A binder at this site had to cover exposed leucine, valine and phenylalanine side chains while satisfying the charges and backbone groups around them. The target was subunit F of the Na(+)-translocating NADH-quinone reductase, and the binder was a nanobody. All structures and binding outcomes here were computed, and none was tested by experiment.

Target sequence: MGEKLTKQELHNLAMNIVGKQLEADGYEFLGVNSKLKTDPQFVALKSKVLHFVIVRAVSYPQDAQAYDPVLMNVIKEHADKFEAKTYYAGVGLGHGSDYGKPVLKDEDYTLVYKGLQEIL

Starting nanobody: EVQLVESGGGVVQPGGSLRLSCAASGFTLSGYVLYWYRQAAGIERELIARIFPGGETDYVDSVKGRFTISRDNSENTMYLQMNSLRAEDTGLYYCAKLTVTPDGDVLLIWGQGTLVTVSS

This is the structural model for those sequences.
């Protein structure tokens, strides 16, 4: 019955989750990018730190905190040119009751998000 | 068209002072992260100072205490006050604006530069 979320819709959901937390934590947004296959998703300011935030929607129960270190280092090298710091925000998303099923539109879902991970 | 135009460079003796200006057109300065960079001959441009939308400022160690970045919103102009100048401060000084495009690209829009020469 319920239609499954597309890749773009899952990405948007993950971005909304991260973005709401950033806003609640007092970040000022300078840029927001929801286009798939481009990074960063957010450029934001807090406490004299310019943040490049890379958001990924990850299928629960896969480890949402595990990121691609090669890709993240490439992004960090770019961010360093602006004296910006790079963060990964992995958002675990799963079906509300059966993790073998896709996340469905307008239905409850499992959410795991543990905040920003700085790429050093 | 977004433009930044630097002025105020010149020849000065060690220990002297200069005030550089960065006049902006096509955008309102106060909404953006703005930078001063400098470039000595044969070296890549280096960041020296930046100012955030809220007016907070940040400096590299080599200029901290000697250089002051400021902004006059009524003239849409950013300044760099340079005191206690040293021979190693000689170079081409650029202002730059942080830009996040709708496609998520992060880049700087540069001025053409103004030359500062510190020599006896």
């Amino acid at each position: 019955m319920g239609e499954k979320l597309t890749k773009q819709e899952l990405h948007n959901l993950a971005m909304n989750i991260v973005g709401k937390q950033l806003e609640a934590d007092g970040y000022e947004f300078l840029g927001v990018n929801s286009k798939l296959k481009t990074d960063p998703q957010f450029v934001a300011l807090k406490s004299k730190v310019l943040h490049f935030v890379i958001v990924r929607a990850v299928s629960y129960p896969q480890d949402a905190q595990a990121y691609d270190p090669v890709l993240m280092n490439v992004i960090k090298e770019h961010a360093d040119k602006f004296e910006a710091k790079t963060y990964y925000a992995g958002v675990g998303l799963g079906h509300g009751s059966d993790y073998g099923k896709p996340v469905l539109k307008d239905e409850d879902y499992t959410l795991v998000y543990k905040g920003l991970q700085e790429i050093l | 068209e977004v433009q930044l135009v630097e002025s105020g460079g010149g020849v000065v003796q060690p220990g002297g002072s200069l005030r550089l200006s960065c006049a902006a057109s096509g955008f309102t300065l106060s909404g953006y992260v703005l930078y001063w960079y400098r470039q000595a001959a044969g070296i890549e441009r280096e960041l020296i100072a930046r100012i955030f939308p809220g007016g907070e400022t940040d400096y590299v160690d080599s200029v901290k205490g000697r250089f002051t970045i400021s902004r006059d919103n009524s003239e849409n102009t950013m300044y760099l006050q340079m005191n206690s100048l040293r021979a190693e401060d000689t170079g081409l000084y650029y202002c730059a604006k942080l830009t996040v495009t709708p496609d998520g690209d992060v880049l700087l829009i540069w001025g053409q530069g103004t030359l500062v020469t510190v020599s006896s």

Residues were numbered sequentially along each chain, without an antibody scheme. Initially, the binder's CDR3 residues Leu98, Val106 and Leu108 gathered around target Phe82. Binder Val33 in CDR1, with Phe52 and Pro53 in CDR2, covered target Leu45. Each variant was built on and compared with the running best, and its edits were kept only if the prediction improved.

## Variant 1: two CDR3 amides

P102Q and L107N were predicted to boost binding greatly. Binder Gln102 grazed target Val32 as well as Asn33, which proline had already brushed, while position 107 stayed at the edge of target Phe82. Binder Asp103 gained a backbone hydrogen bond to target Thr38. Removing proline's rigid ring may have let the loop settle, although neither edit was tested alone. Both were carried forward.

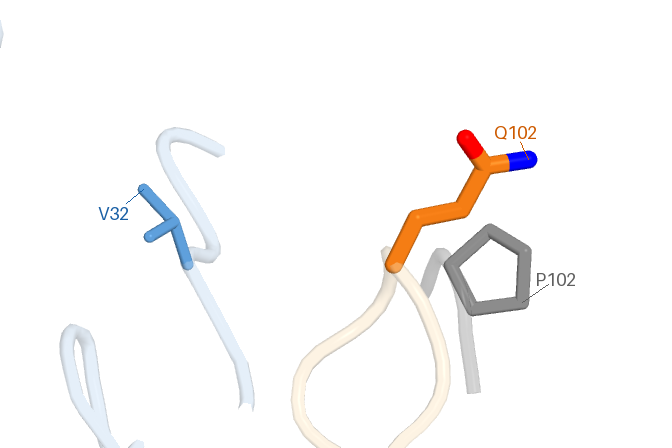
P102Q beside target Val32, with the old side chain gray, the new one orange and the target blue. Dashes in these pictures mark polar contacts in a single prediction; the discussion ignores those that don't recur across predictions.

## Variant 2: moving a CDR3 charge

With Q102E and D105L, the modelled interface deteriorated sharply. Binder Gln102 had only skimmed target Val32 and Asn33, and binder Asp105 had lacked a steady partner. The variant could not be placed reliably on the target, a result those sparse contacts did not explain.

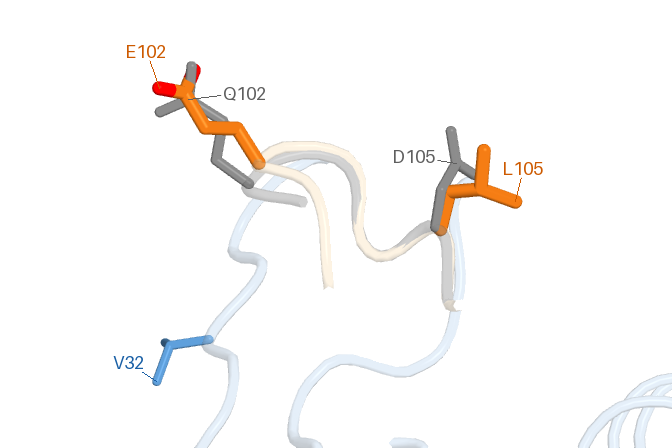
Q102E and D105L, shown with target Val32.

## Variant 3: edits in all three loops

V33I, P53R and D103L together had a negative predicted effect. Binder Arg53 traded proline's contact with target Leu45 for a salt bridge to Glu28, while binder Ile33 made only glancing contacts. In CDR3, Leu103 kept a backbone hydrogen bond to target Asn33 but lost aspartate's bond to Thr38 and salt bridge to Lys35. Binder Tyr35 and Arg50 also lost hydrogen bonds to the target backbone, so the polar losses plausibly outweighed the new ion pair.

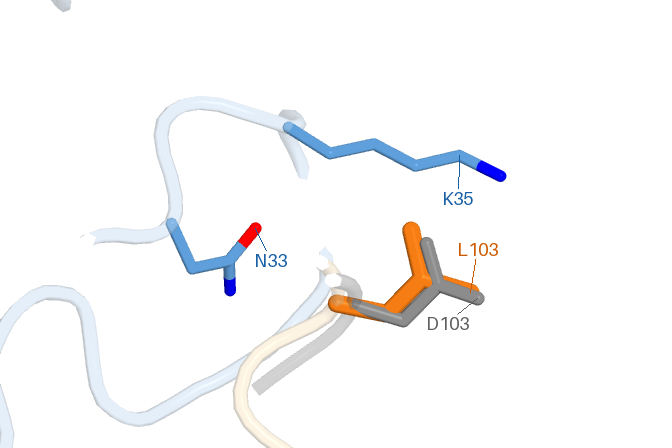
D103L with target Asn33 and Lys35.

## Variant 4: positions 35, 57 and 98

The variant carrying Y35R, T57S and L98I was predicted to bind far more weakly. Binder Tyr35 had hydrogen-bonded to the backbone of target Phe82, binder Thr57 had bonded through its own backbone to target Lys48, and binder Leu98 had rested against target Leu50 and Phe82. No dependable complex emerged. Added charge or altered branching beside that hydrophobic patch may have been responsible.

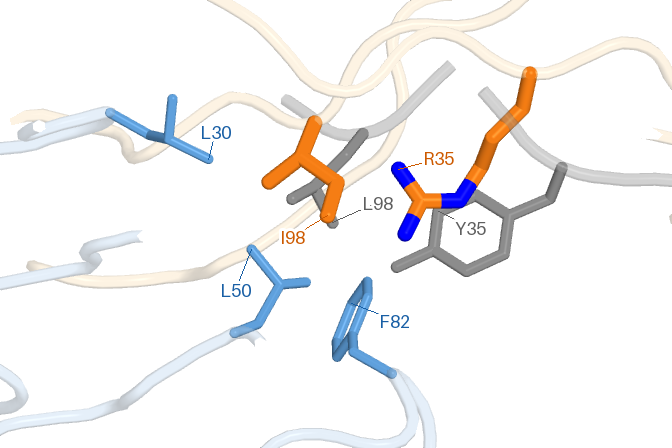
L98I and Y35R with target Leu30, Leu50 and Phe82.

## Variant 5: reversing a CDR3 charge

P53N, D103K and N107S were predicted to diminish binding severely, leaving the binder's placement uncertain. Binder Asp103 had paired with target Lys35, so a lysine there could have turned attraction into repulsion. Replacing binder Pro53, which had covered target Leu45, may also have contributed.

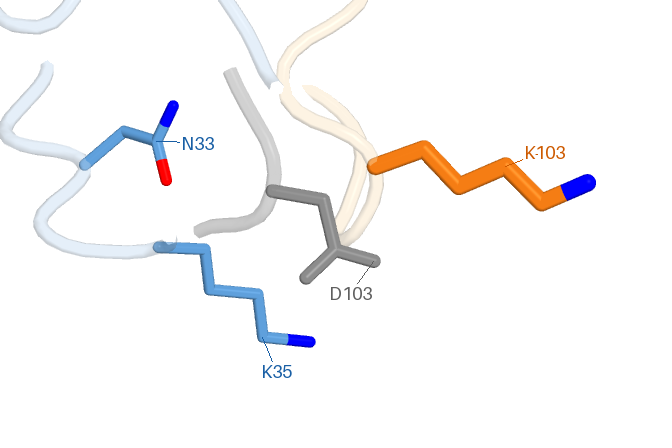
D103K with target Asn33 and Lys35, the variant overlaid on the earlier design's pose.

## Variant 6: two leucines in CDR3

The predicted effect of D103L and D105L was strongly negative, and no reliable binding geometry was found. Of the two binder aspartates, only Asp103 had steadily engaged the target, at Asn33, Lys35 and Thr38. Leucine branches much like aspartate but has no charge, which probably suited these polar surroundings poorly.

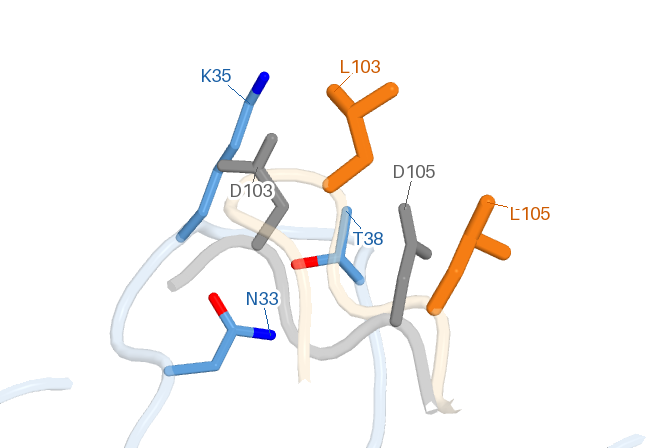
D103L and D105L with target Asn33, Lys35 and Thr38.

## Variant 7: positions 54 and 103

The modelled interface deteriorated with G54K and D103L. In CDR2, Lys54 just reached target Glu28, where glycine had made no lasting contact. Binder Leu103 retained the backbone bond to target Asn33 but let go of Thr38 and Lys35. The faint new contact apparently could not make up for this.

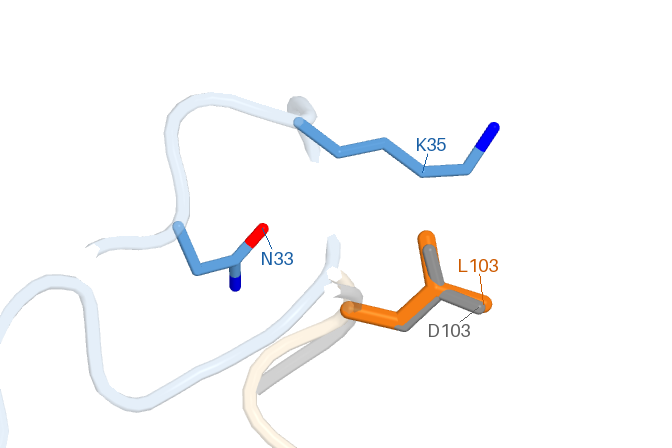
D103L alongside target Asn33 and Lys35.

## Variant 8: two aspartates and a methionine

T57D, G104D and V106M weakened predicted binding greatly, and the new contacts could not be established. Binder Val106 had nestled against target Phe52 and Phe82, with binder Gly104 close to target Asp39 and Pro40. A longer methionine might have crowded the aromatic rings, and the acid at 104 might have repelled target Asp39. The part played by CDR2 position 57 was unclear.

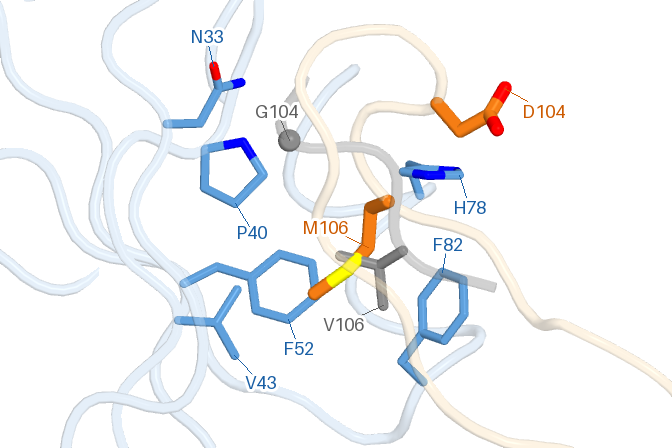
V106M and G104D with target Asn33, Pro40, Val43, Phe52, His78 and Phe82.

## Variant 9: positions 53 and 103

Combining P53R with D103L had a strongly negative predicted effect. The edits replaced the binder's partners for target Leu45 and Lys35, and no trustworthy arrangement resulted. Variant 3 differed only by also carrying V33I and fared less badly, suggesting that isoleucine helped in that background.

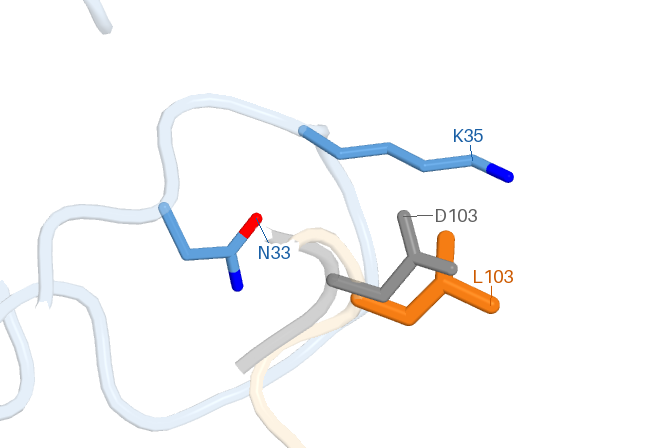
D103L shown with target Asn33 and Lys35.

## Variant 10: an isoleucine and two charges

With V33I, G54K and Q102E, the modelled interface improved. Binder Ile33 lay against target Leu30 and Leu50, whereas the smaller valine had met Leu45. Binder Lys54 and Glu102 lightly contacted the oppositely charged target Glu28 and Lys35, respectively, without forming salt bridges.

Elsewhere, binder Pro53 and Asp103 gained packing against target Glu28 and Thr38, while binder Tyr35 and Arg50 lost their bonds to the backbone of target Phe82. Hydrophobic fit and charge complementarity may both have helped. All three edits entered the running best.

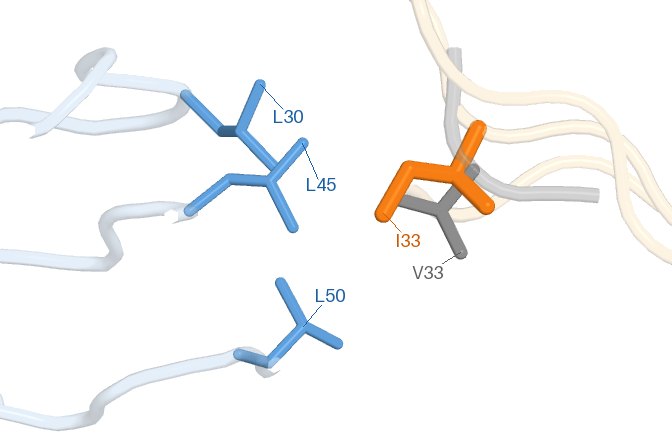
V33I with target Leu30, Leu45 and Leu50.

## Variant 11: positions 33, 98 and 103

I33T, L98I and D103Y were predicted to diminish binding drastically. Binder Ile33 and Leu98 had both leaned on target Leu50, so the edits made one of its partners more polar and reshaped the other. Tyrosine also replaced a compact acid beside target Lys35 and Thr38. Any of these could have hurt, but the complex was too uncertain to show which.

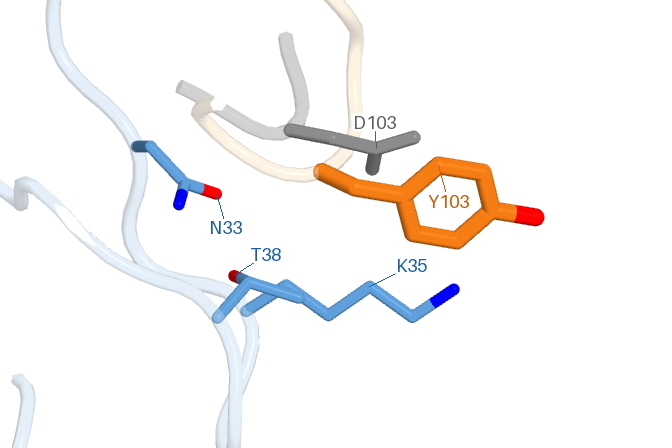
D103Y with target Asn33, Lys35 and Thr38.

## Variant 12: positions 34, 53 and 101

The variant with L34M, P53R and T101A was predicted to bind more tightly and became the running best. Binder Arg53 gave up proline's contact with target Leu45 but lay along Glu28 and Leu30, forming a salt bridge to Glu28 and a hydrogen bond to the Phe29 backbone. Arginine's long stem and charged tip seemed well suited to this target strand.

Binder Arg50 gained a bond to the backbone of target Lys48, although binder Ile33 lost its packing and Asp103 its salt bridge. Binder positions 34 and 101 had no steady target contact before or after, but indirect contributions from them could not be excluded.

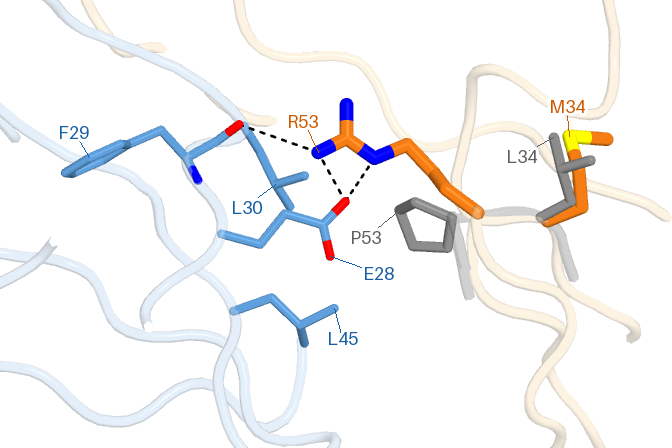
P53R and L34M with target Glu28, Phe29, Leu30 and Leu45.

## Variant 13: the leucine pair in a new background

On this running best, D103L and D105L made the modelled interface deteriorate severely, with no convincing placement. Binder Asp103 had bonded through its backbone to target Asn33 and Thr38, and binder Asp105 had brushed target His78. Since the salt bridge to target Lys35 was already absent, the aspartates may have mattered for loop shape or solvation.

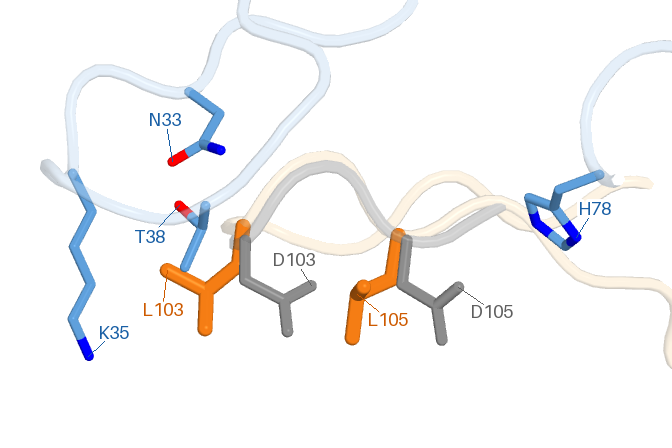
D103L and D105L with target Asn33, Lys35, Thr38 and His78.

## Variant 14: the leucine pair with Ala98

L98A, D103L and D105L had a strongly negative predicted effect. Alanine shortened a CDR3 side chain that had reached target Leu50 and Phe82, potentially leaving a gap. However, the leucine pair had been enough to make the complex unreliable, as it was here, so the cost of alanine remained unknown.

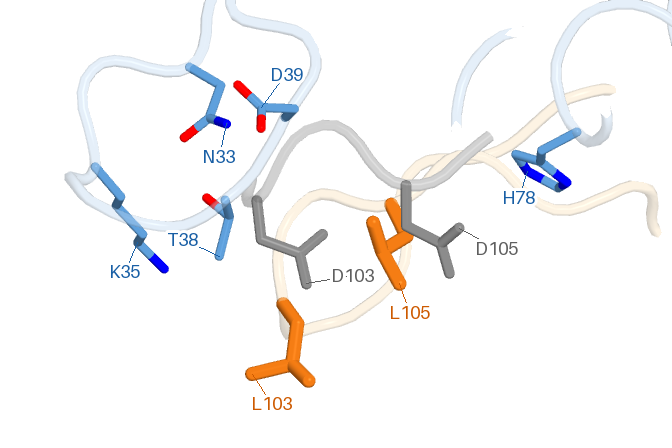
D103L and D105L overlaid on the earlier design's pose, with target Asn33, Lys35, Thr38, Asp39 and His78.

## Variant 15: positions 99, 103 and 108

Much weaker binding was predicted for T99S, D103L and L108D, all in CDR3. Binder Leu103 met target Pro40, abandoning the backbone bonds to Asn33 and Thr38. Binder Asp108 stayed against target Phe82 and added a hydrogen bond to His78, while position 99 remained without a steady partner.

Binder Tyr35 and Tyr37 gained contacts, but Arg53 lost its bond to target Phe29, and binder Val106 left target Phe52. The interface appeared to have shifted, giving up more than the new bonds returned.

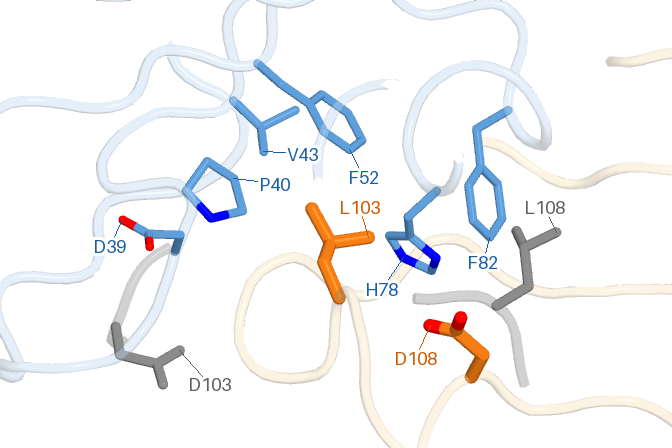
D103L and L108D with target Asp39, Pro40, Val43, Phe52, His78 and Phe82, the old binder overlaid on the new pose.

## Variant 16: the leucine pair with Ser99

T99S, D103L and D105L were predicted to diminish binding greatly, and the binder's position was unresolved. Binder Thr99 had made no lasting target contact. The likelier cause was again the leucine pair, in the stretch of CDR3 facing target Asn33 and Thr38.

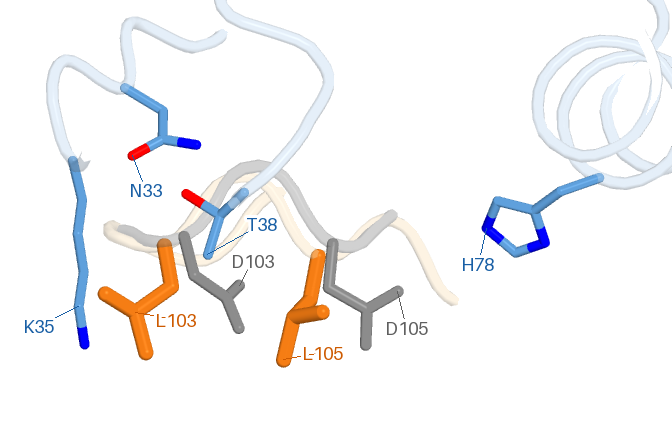
D103L and D105L alongside target Asn33, Lys35, Thr38 and His78.

## Variant 17: the leucine pair with Ser31

The modelled interface deteriorated steeply under G31S, D103L and D105L. Binder Gly31 in CDR1 had no regular partner on the target, and no credible complex emerged. A small polar side chain there evidently could not offset replacing the CDR3 aspartates.

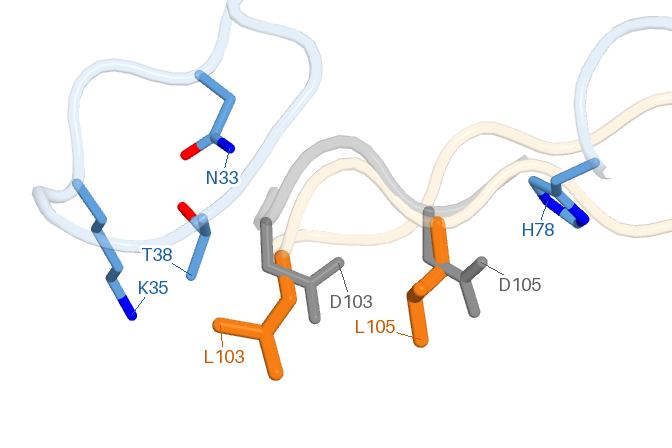
D103L and D105L shown with target Asn33, Lys35, Thr38 and His78.

## Variant 18: three hydrophobic replacements

For R50L, E102W and N107I, the predicted effect was heavily negative. Leucine could not reproduce the hydrogen bond from CDR2 Arg50 to the backbone of target Lys48. Binder Glu102 and Asn107 had only skirted the target, near Lys35 and Phe82 respectively, so hydrophobic groups there may have found little to bury against. The new geometry was too doubtful to confirm this.

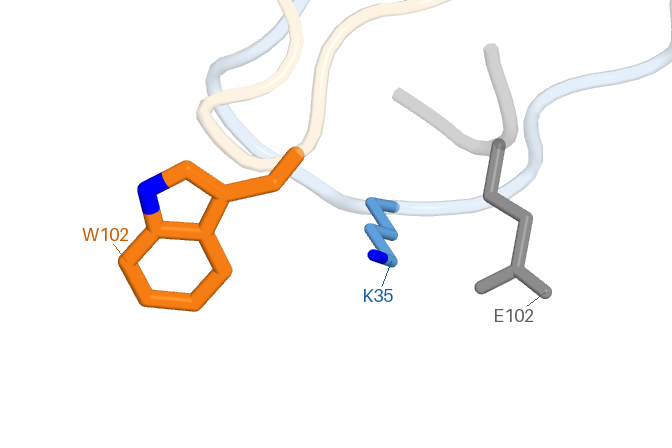
E102W with target Lys35, the variant overlaid on the earlier design's pose.

## Variant 19: three larger side chains

With E56Y, V106I and N107W, the nanobody was predicted to bind far more weakly and had no well-defined placement. CDR2 Glu56 had lain against target Lys48, and CDR3 Val106 against target Phe52 and Phe82. Removing an acid beside lysine, or adding bulk at 106 and 107 near the aromatic rings, could have spoiled the fit.

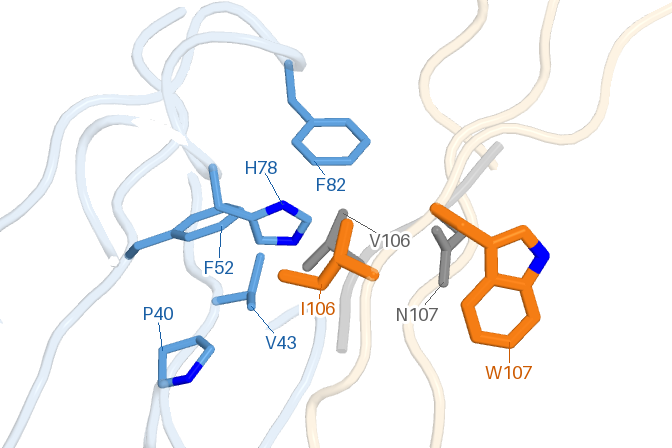
V106I and N107W with target Pro40, Val43, Phe52, His78 and Phe82.

## The resulting design

Variant 12 was the overall best, with a confidently modelled interface and much better predicted binding than the start. It carried V33I, L34M, P53R, G54K, T101A, P102E (by way of glutamine) and L107N.

Final nanobody: EVQLVESGGGVVQPGGSLRLSCAASGFTLSGYIMYWYRQAAGIERELIARIFRKGETDYVDSVKGRFTISRDNSENTMYLQMNSLRAEDTGLYYCAKLTVAEDGDVNLIWGQGTLVTVSS

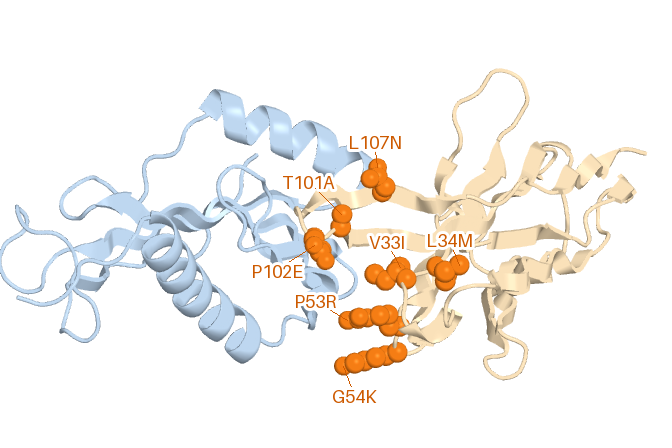
The final complex, with the target pale blue, the binder pale orange and side chains that differ from the start as orange spheres.

The predictions favored an aliphatic CDR3 core. Binder Leu98, Val106 and Leu108 surrounded target Phe82, while binder Val100 covered target Leu30, Gly31 and Val43. In CDR2, they favored aromatic Phe52 against target Leu45, polar Arg50, Glu56, Thr57 and Asp58 around target Lys48, and Arg53 paired with target Glu28. That arginine was part of a gain only when binder Asp103 was retained.

At the target's polar Asn33 and Thr38, the predictions favored keeping that small acid and its backbone hydrogen bonds, with polar residues at binder positions 102, 105 and 107. Every variant replacing binder Asp103 or Asp105 fared worse, as did every one altering Leu98, Val106 or Leu108, although none of these edits was tested alone. The changes to avoid, by these predictions, were making the polar stretch of CDR3 hydrophobic and reshaping or charging the side chains around target Phe82.